# Fitting a two-helix minibinder to a fructose PTS protein

The site in question poses a mixed chemical problem. Leucine and methionine side chains offer a nonpolar surface, but histidines and charges of both signs lie among and around them. A partner must cover the oily parts without stranding polar groups away from water.

The target is the PTS system fructose-specific EIIABC component from Collinsella, possibly a single domain of it, and the binder has 63 residues. All structures and binding effects here are model predictions, and experiments might disagree with them.

Target sequence: MERVFTQDQVLLDLGASCAEDVFRAVADRAQSLGIASADGAYQGLLEREREVATGLMDGYAIPHTKCPAIERAAMFYVRTAAPLEWQTMDDQPVQHLFVLMAPHANGGEEHLKLLSALATCLLKDEFKNAVATAERAEDVVSIVMEHIEKECE

Starting binder: MEEFFENESALKFFRFFAEVLLEYLKDSPDGISLEEIKRMIREFAKKNGIPDEVVEYYLEKLR

This is the structural model for those sequences.
Amino acid sequence: MERVFTQDQVLLDLGASCAEDVFRAVADRAQSLGIASADGAYQGLLEREREVATGLMDGYAIPHTKCPAIERAAMFYVRTAAPLEWQTMDDQPVQHLFVLMAPHANGGEEHLKLLSALATCLLKDEFKNAVATAERAEDVVSIVMEHIEKECE
Amino acid sequence: MEEFFENESALKFFRFFAEVLLEYLKDSPDGISLEEIKRMIREFAKKNGIPDEVVEYYLEKLR
């Protein structure tokens, strides 16, 4: 099983004022982990968000990009210190973000399966509450991966 | 029970999820076919209680 989501990919209490701050932080983290070039991932996330905003409901968003700057599929979780203004389905701000990155050349189906499982989890209040209240990165990873794996079965 | 009203959030997520999947078809069609996208949409809908009429109405628009 690929390591799509590890505790190094969890950013808690991120001091951010806008989507660009979040994308910069995630892109820099992705580069430090060998997942992507920072500038390429940052631009990919910005360009995709500008096409159609990825804000959902209940404080969640799923920013994502599929582009050549990405070396391998990855998911990040970000919890910002304060709610961010974001174009969402319920006109509420965002504080929880699952950021997904996929290589341009392959892995598209696998990436979409991850997105589908995540979307199913996000419909469940129990999942959202558990993620929102987890205080440690390793707990976030355990909660998320356990729920996603159940949805993939 | 009136399941239709209880699934309002699920319908909003379904539409968002379907739109995202369609973007992958448009932006990078290699390796992902329209039929695979439709299959993923139907599977998501079945798991989450989206009525078949809603799903097929949406899929009809994909032409």

The binder's first helix sets Phe13, Phe16, Phe17 and Val20 against a surface that includes target Leu56, Met57 and Leu115. Its second helix sets Met40 and Phe44 along the target helix bearing Leu112 and Ala119. Each mutant is compared with the parent, meaning the best design so far.

## P29E/D30T

P29E/D30T comes out far ahead in the prediction. Both positions lie in the loop between the binder's helices. Pro29 has no lasting contact, whereas Glu29 rests against target His104 and hydrogen-bonds to it. Thr30 brushes target Lys66, His104 and Gly108, where Asp30 only grazed target Ala105. A better-anchored loop may explain the gain, though neither change is tested alone. This mutant becomes the parent.

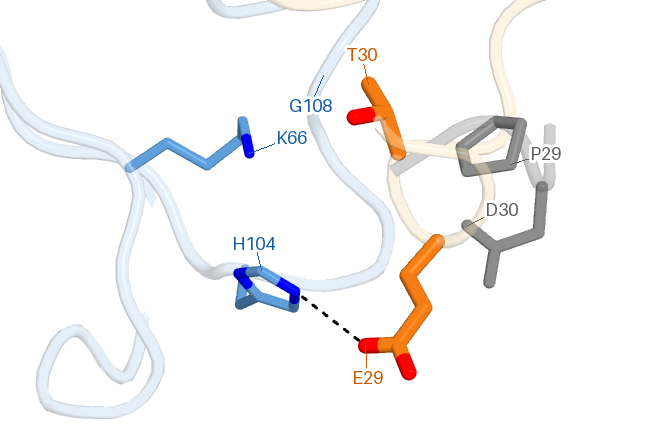
P29E/D30T near target Lys66, His104 and Gly108, with the old binder laid onto the new pose; old side chains are gray, new ones orange and target residues blue. Here and below, any dashes link polar atoms that lie close in one sampled model; the text goes by what most predictions agree on, which may be fewer bonds.

## F17T/E29K

With F17T/E29K, predicted binding is sharply reduced, and the binder cannot be placed reliably. The changes remove the first-helix ring that covers target Leu115 and Ser116, and reverse the charge beside target His104. Either could be responsible. The parent stays.

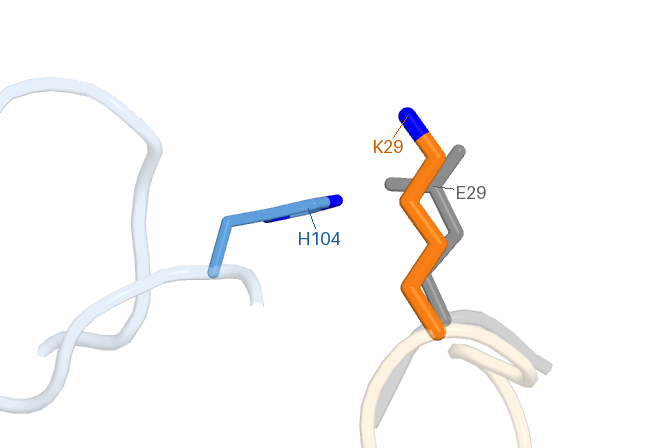
E29K beside target His104.

## F16L/I37V

The predicted effect of F16L/I37V is strongly negative. Phe16 spans target Thr54, Leu56, His64 and Met89, while the smaller Leu16 reaches only target Ile62. In the second helix, Val37 gives up a faint contact with target Leu112. Losing the broad aromatic face seems the likelier cause, and both changes are dropped.

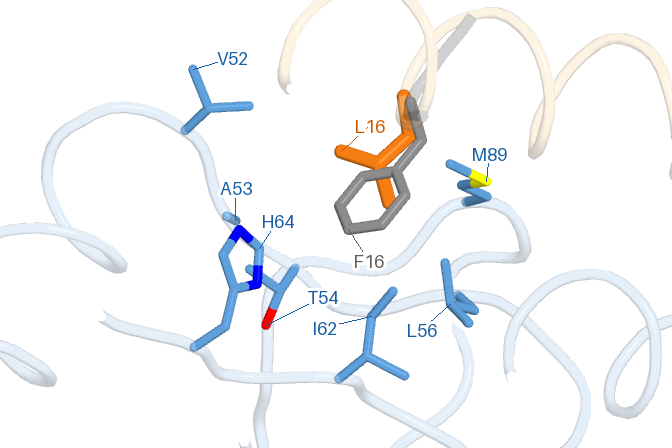
F16L among target Thr54, Leu56, Ile62, His64 and Met89.

## F16L/F17W/I37Y/K47Q

F16L/F17W/I37Y/K47Q falls far behind in the prediction and yields no dependable complex. It shrinks Phe16, enlarges Phe17 and Ile37, and replaces Lys47, which hydrogen-bonds to the backbone of target Glu151. The effects cannot be separated, and none of the changes is kept.

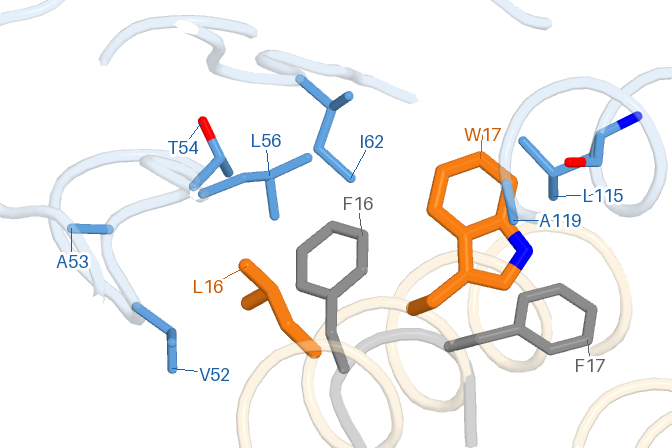
F16L/F17W near target Leu56, Ile62, Leu115 and Ala119.

## E23P/E29R/K47M

E23P/E29R/K47M is predicted to be very harmful, and its placement is uncertain. It replaces the binder's polar partners for target Arg48, His104 and Glu151, respectively. Proline, which has no backbone NH to donate, may also distort the first helix. The parent stands.

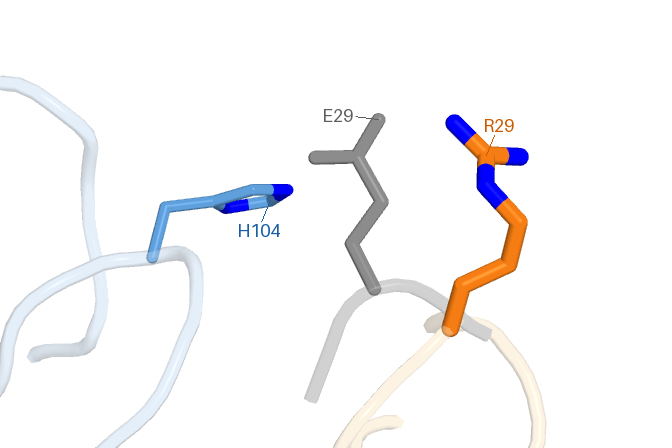
E29R beside target His104, with the mutant laid onto the parent's pose.

## K12I/K47N

Predicted binding is reduced for K12I/K47N. Ile12 touches target Met57 and Met89 but cannot reproduce the hydrogen bond from Lys12 to the Met89 backbone. The shorter Asn47 no longer reaches target Glu151. Both lysines seem useful as long hydrogen-bond donors, although their shares are unresolved, and both are retained.

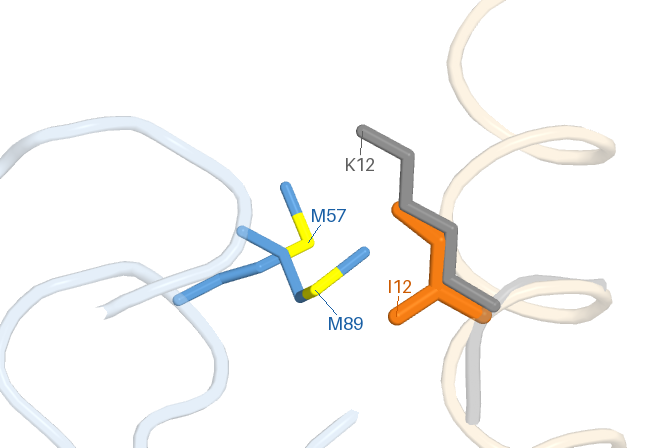
K12I beside target Met57 and Met89.

## E36R/I37V

For E36R/I37V, predicted binding is essentially unchanged. In the second helix, Glu36 sits close to the like charge of target Glu109. Arg36 forms a salt bridge there but approaches target Lys113, perhaps trading one repulsion for another. Val37 again loses touch with target Leu112, and its apparent tolerance here points further toward F16L in the earlier pair. The parent is kept.

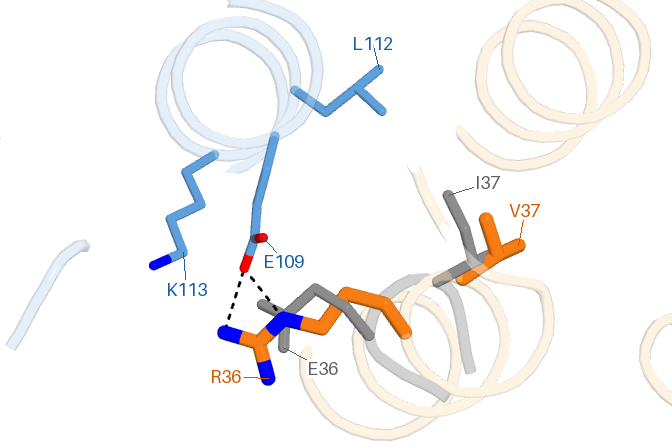
E36R/I37V near target Glu109, Leu112 and Lys113.

## M1G/N7K/K12R/L21A

M1G/N7K/K12R/L21A comes out ahead in the prediction. Positions 1 and 7 make no persistent target contact before or after, and Arg12 preserves the lysine's hydrogen bond to the backbone of target Met89. Ala21 largely withdraws from target Leu112, which Phe17 now touches, while Thr30 gains a hydrogen bond to target Lys66. The binder may be settling more snugly, but no single change can take the credit. All four enter the new parent.

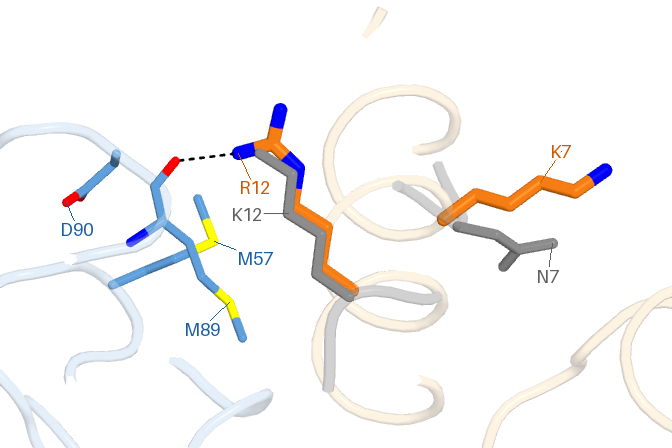
K12R and N7K, shown with target Met57, Met89 and Asp90.

## V20M/E36L/F44H

The predicted effect of V20M/E36L/F44H is large and negative. Met20 adds target His64 to the valine's contact with target Leu115, and Leu36 stays against target Glu109. His44 hydrogen-bonds to target Ser116 but gives up the phenylalanine's contact with target Ala119. Thr30 also loses its hold on target Lys66 and Gly108. The new contacts apparently do not repay the disturbed fit, and the mutant is set aside.

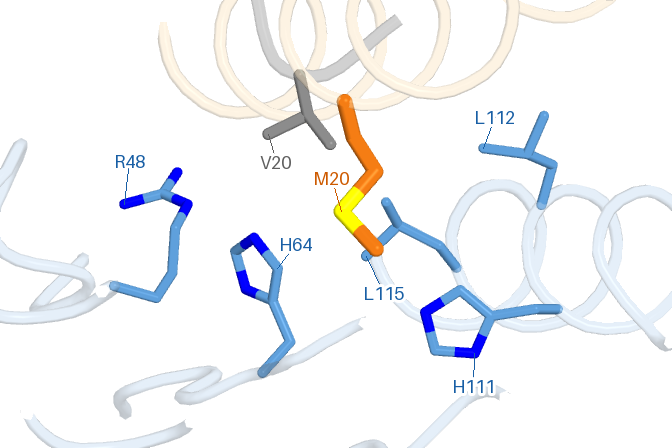
V20M among target Arg48, His64, His111, Leu112 and Leu115.

## A10P/E29M/E36A/F44L

A10P/E29M/E36A/F44L trails the parent by a wide margin in the prediction. Pro10 still grazes target Leu123 but may strain the first helix. Met29 remains against target His104, while Ala36 only skims target Glu109. Leu44 makes glancing contacts where Phe44 covered target Ser116 and Ala119, and Asn48 loses its hydrogen bond to target Thr120. A looser second helix is one plausible cause. Nothing is carried forward.

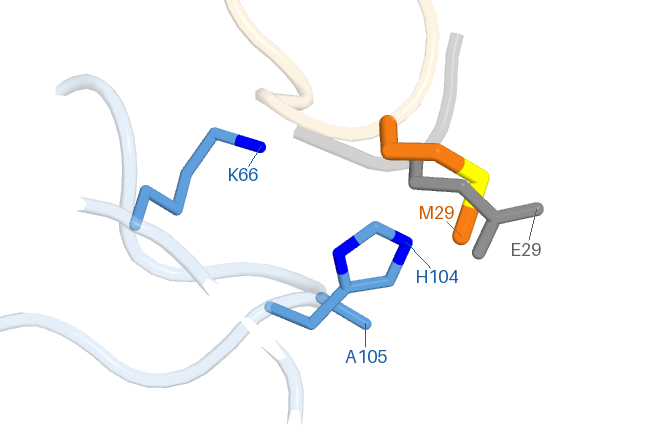
E29M near target Lys66, His104 and Ala105.

## F5R/F17Y

F5R/F17Y is predicted to be harmless, with no clear gain. Arg5 gives up only a marginal contact with target Met57. Tyr17 keeps the ring against target Leu112, Leu115 and Ser116 and adds a hydrogen bond to the Leu112 backbone. That bond may merely offset the cost of taking a hydroxyl out of water. The parent remains.

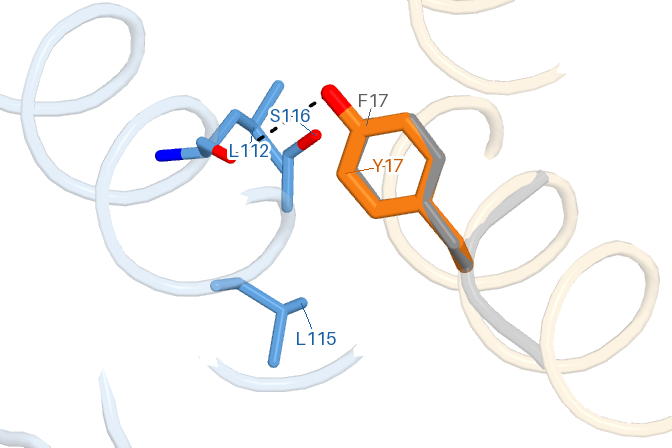
F17Y beside target Leu112, Leu115 and Ser116.

## V20M/I32N

Predicted binding drops steeply with V20M/I32N. Met20 extends to target Ile62 and His64, but the polar Asn32 abandons the loop isoleucine's contacts with target Gly108, Glu109 and Leu112. As in the previous Met20 mutant, Thr30 lets go of target Lys66 and Gly108. The longer side chain may displace the binder, and the loss of Ile32 could compound this. Neither change is adopted.

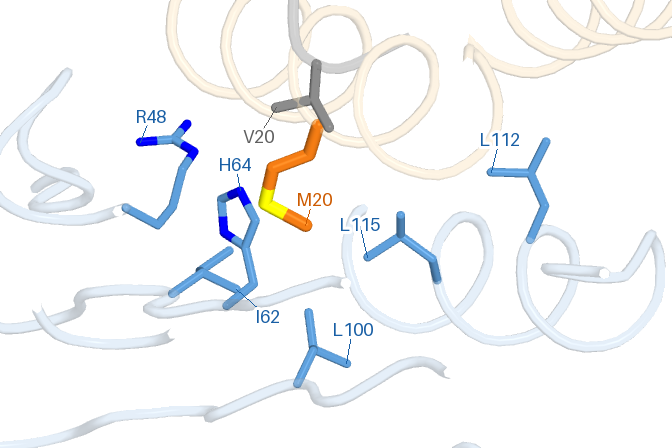
V20M among target Arg48, Ile62, His64, Leu112 and Leu115.

## F16S/F17D

F16S/F17D is predicted to be severely harmful, and no trustworthy binding arrangement emerges. Small polar groups replace adjacent rings that cover target Leu56, Ile62, Met89 and Leu115. This probably uncovers the nonpolar center of the site and puts a charge where it is costly to bury. The parent keeps both rings.

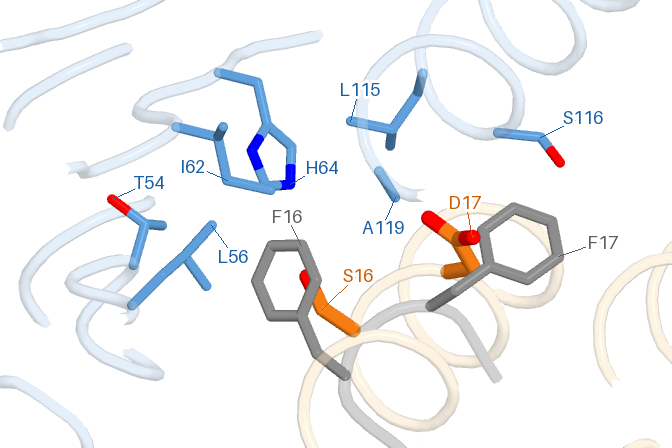
F16S/F17D facing target Leu56, Ile62, His64, Leu115 and Ser116.

## S9K/F13M/E36T

Predicted binding is improved by S9K/F13M/E36T. Where Ser9 made only light contacts, Lys9 lies along target Met57 and forms a salt bridge with target Asp58, despite the nearby positive charge of target Lys128. Met13 retains target Leu56, Met57, Ala119 and Leu123, releasing target Met89 and Leu122. Thr36 removes the like charge beside target Glu109, which now pairs with binder Arg39. Better charge matching is a reasonable explanation, though the changes are not separated. This is the new parent.

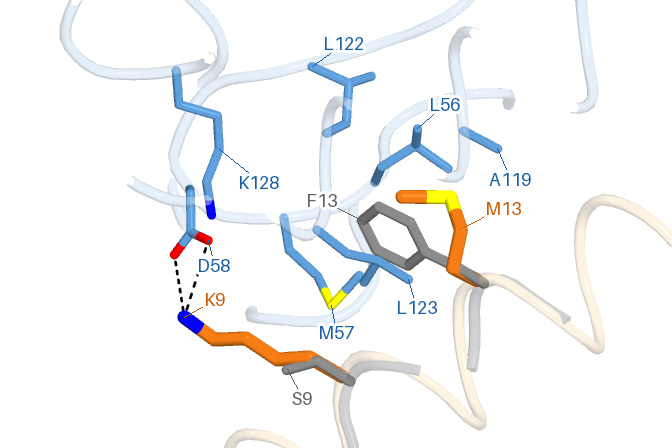
S9K/F13M near target Leu56, Met57, Asp58, Leu123 and Lys128.

## F17Y/Y24G

F17Y/Y24G comes out about level in the prediction. Tyr17 again hydrogen-bonds to the backbone of target Leu112. Gly24, in the first helix, surrenders the tyrosine's contacts with target Lys66, Gly108, His111 and Leu112, including a hydrogen bond to His111. Ala21 now meets target Leu112, but the contacts do not really explain why so large a deletion is tolerated. The parent is retained.

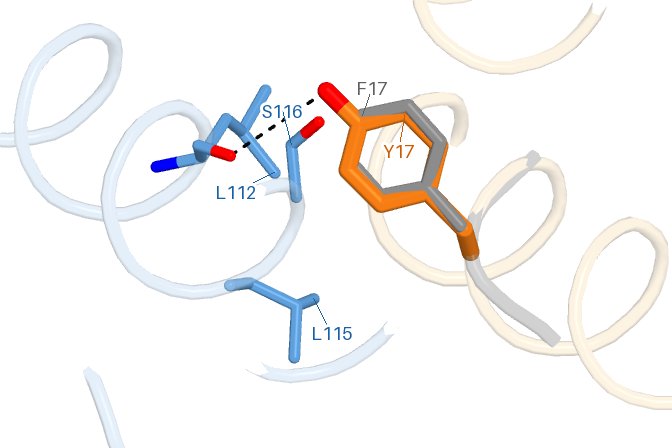
F17Y with target Leu112, Leu115 and Ser116.

## F17E/E29G

The predicted effect of F17E/E29G is negative. Glu17 hydrogen-bonds to target Ser116 but leaves target Leu115, and Gly29 only brushes target His104 and its neighbors. A polar bond seems a poor substitute for the ring, although the more flexible loop may also contribute. The mutant is not kept.

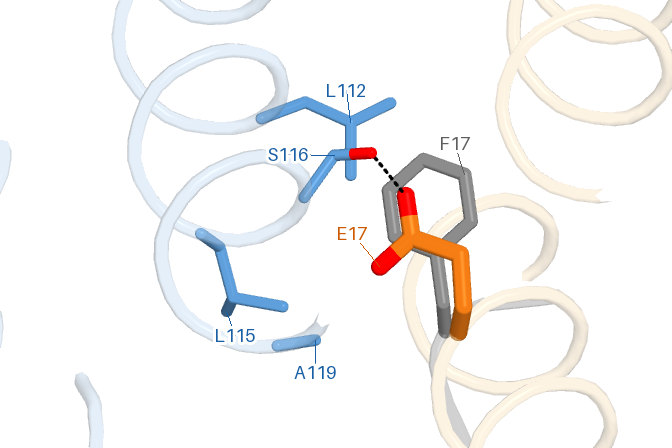
F17E near target Leu112, Leu115, Ser116 and Ala119.

## The resulting design

The best design combines P29E/D30T, M1G/N7K/K12R/L21A and S9K/F13M/E36T. It comes out far ahead of the starting binder in the prediction, with a confidently modelled interface.

Final binder: GEEFFEKEKALRMFRFFAEVALEYLKDSETGISLETIKRMIREFAKKNGIPDEVVEYYLEKLR

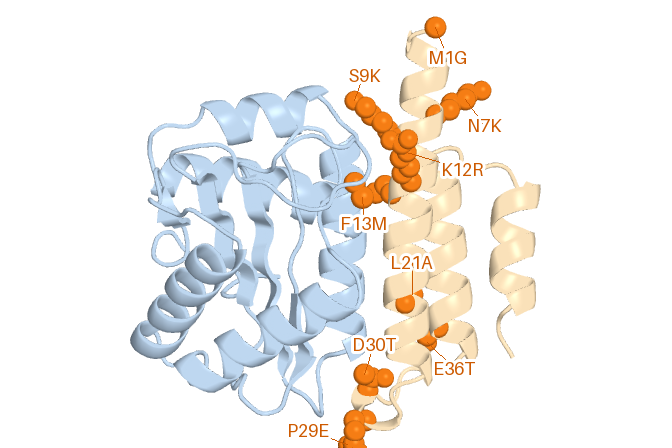
The final complex, with the target pale blue, the binder pale orange and side chains that differ from the start as orange spheres.

## What this target wants

At the center, the predictions favor phenylalanine at binder position 16, over target Leu56, Ile62 and Met89, and phenylalanine or tyrosine at 17, over target Leu115 and Ser116. Nonpolar Met13, compact Val20, Ile32, Met40 and Phe44 complete the cover. Tyr24 makes extensive contact but appears dispensable, at least alongside Tyr17.

Around the rim, they favor long positive side chains at 9, 12 and 47, reaching target Asp58, the Met89 backbone and Glu151. Glu23 pairs with target Arg48, loop residues Glu29 and Thr30 meet target His104 and Lys66, and neutral Thr36 sits with Arg39 beside target Glu109.

Since every mutant carries several changes, the cautions are inferences. The predictions argue against shrinking the rings at 16 and 44, small or acidic groups at 17, methionine at 20, a positive charge at 29, a polar residue at 32, and proline within the first helix.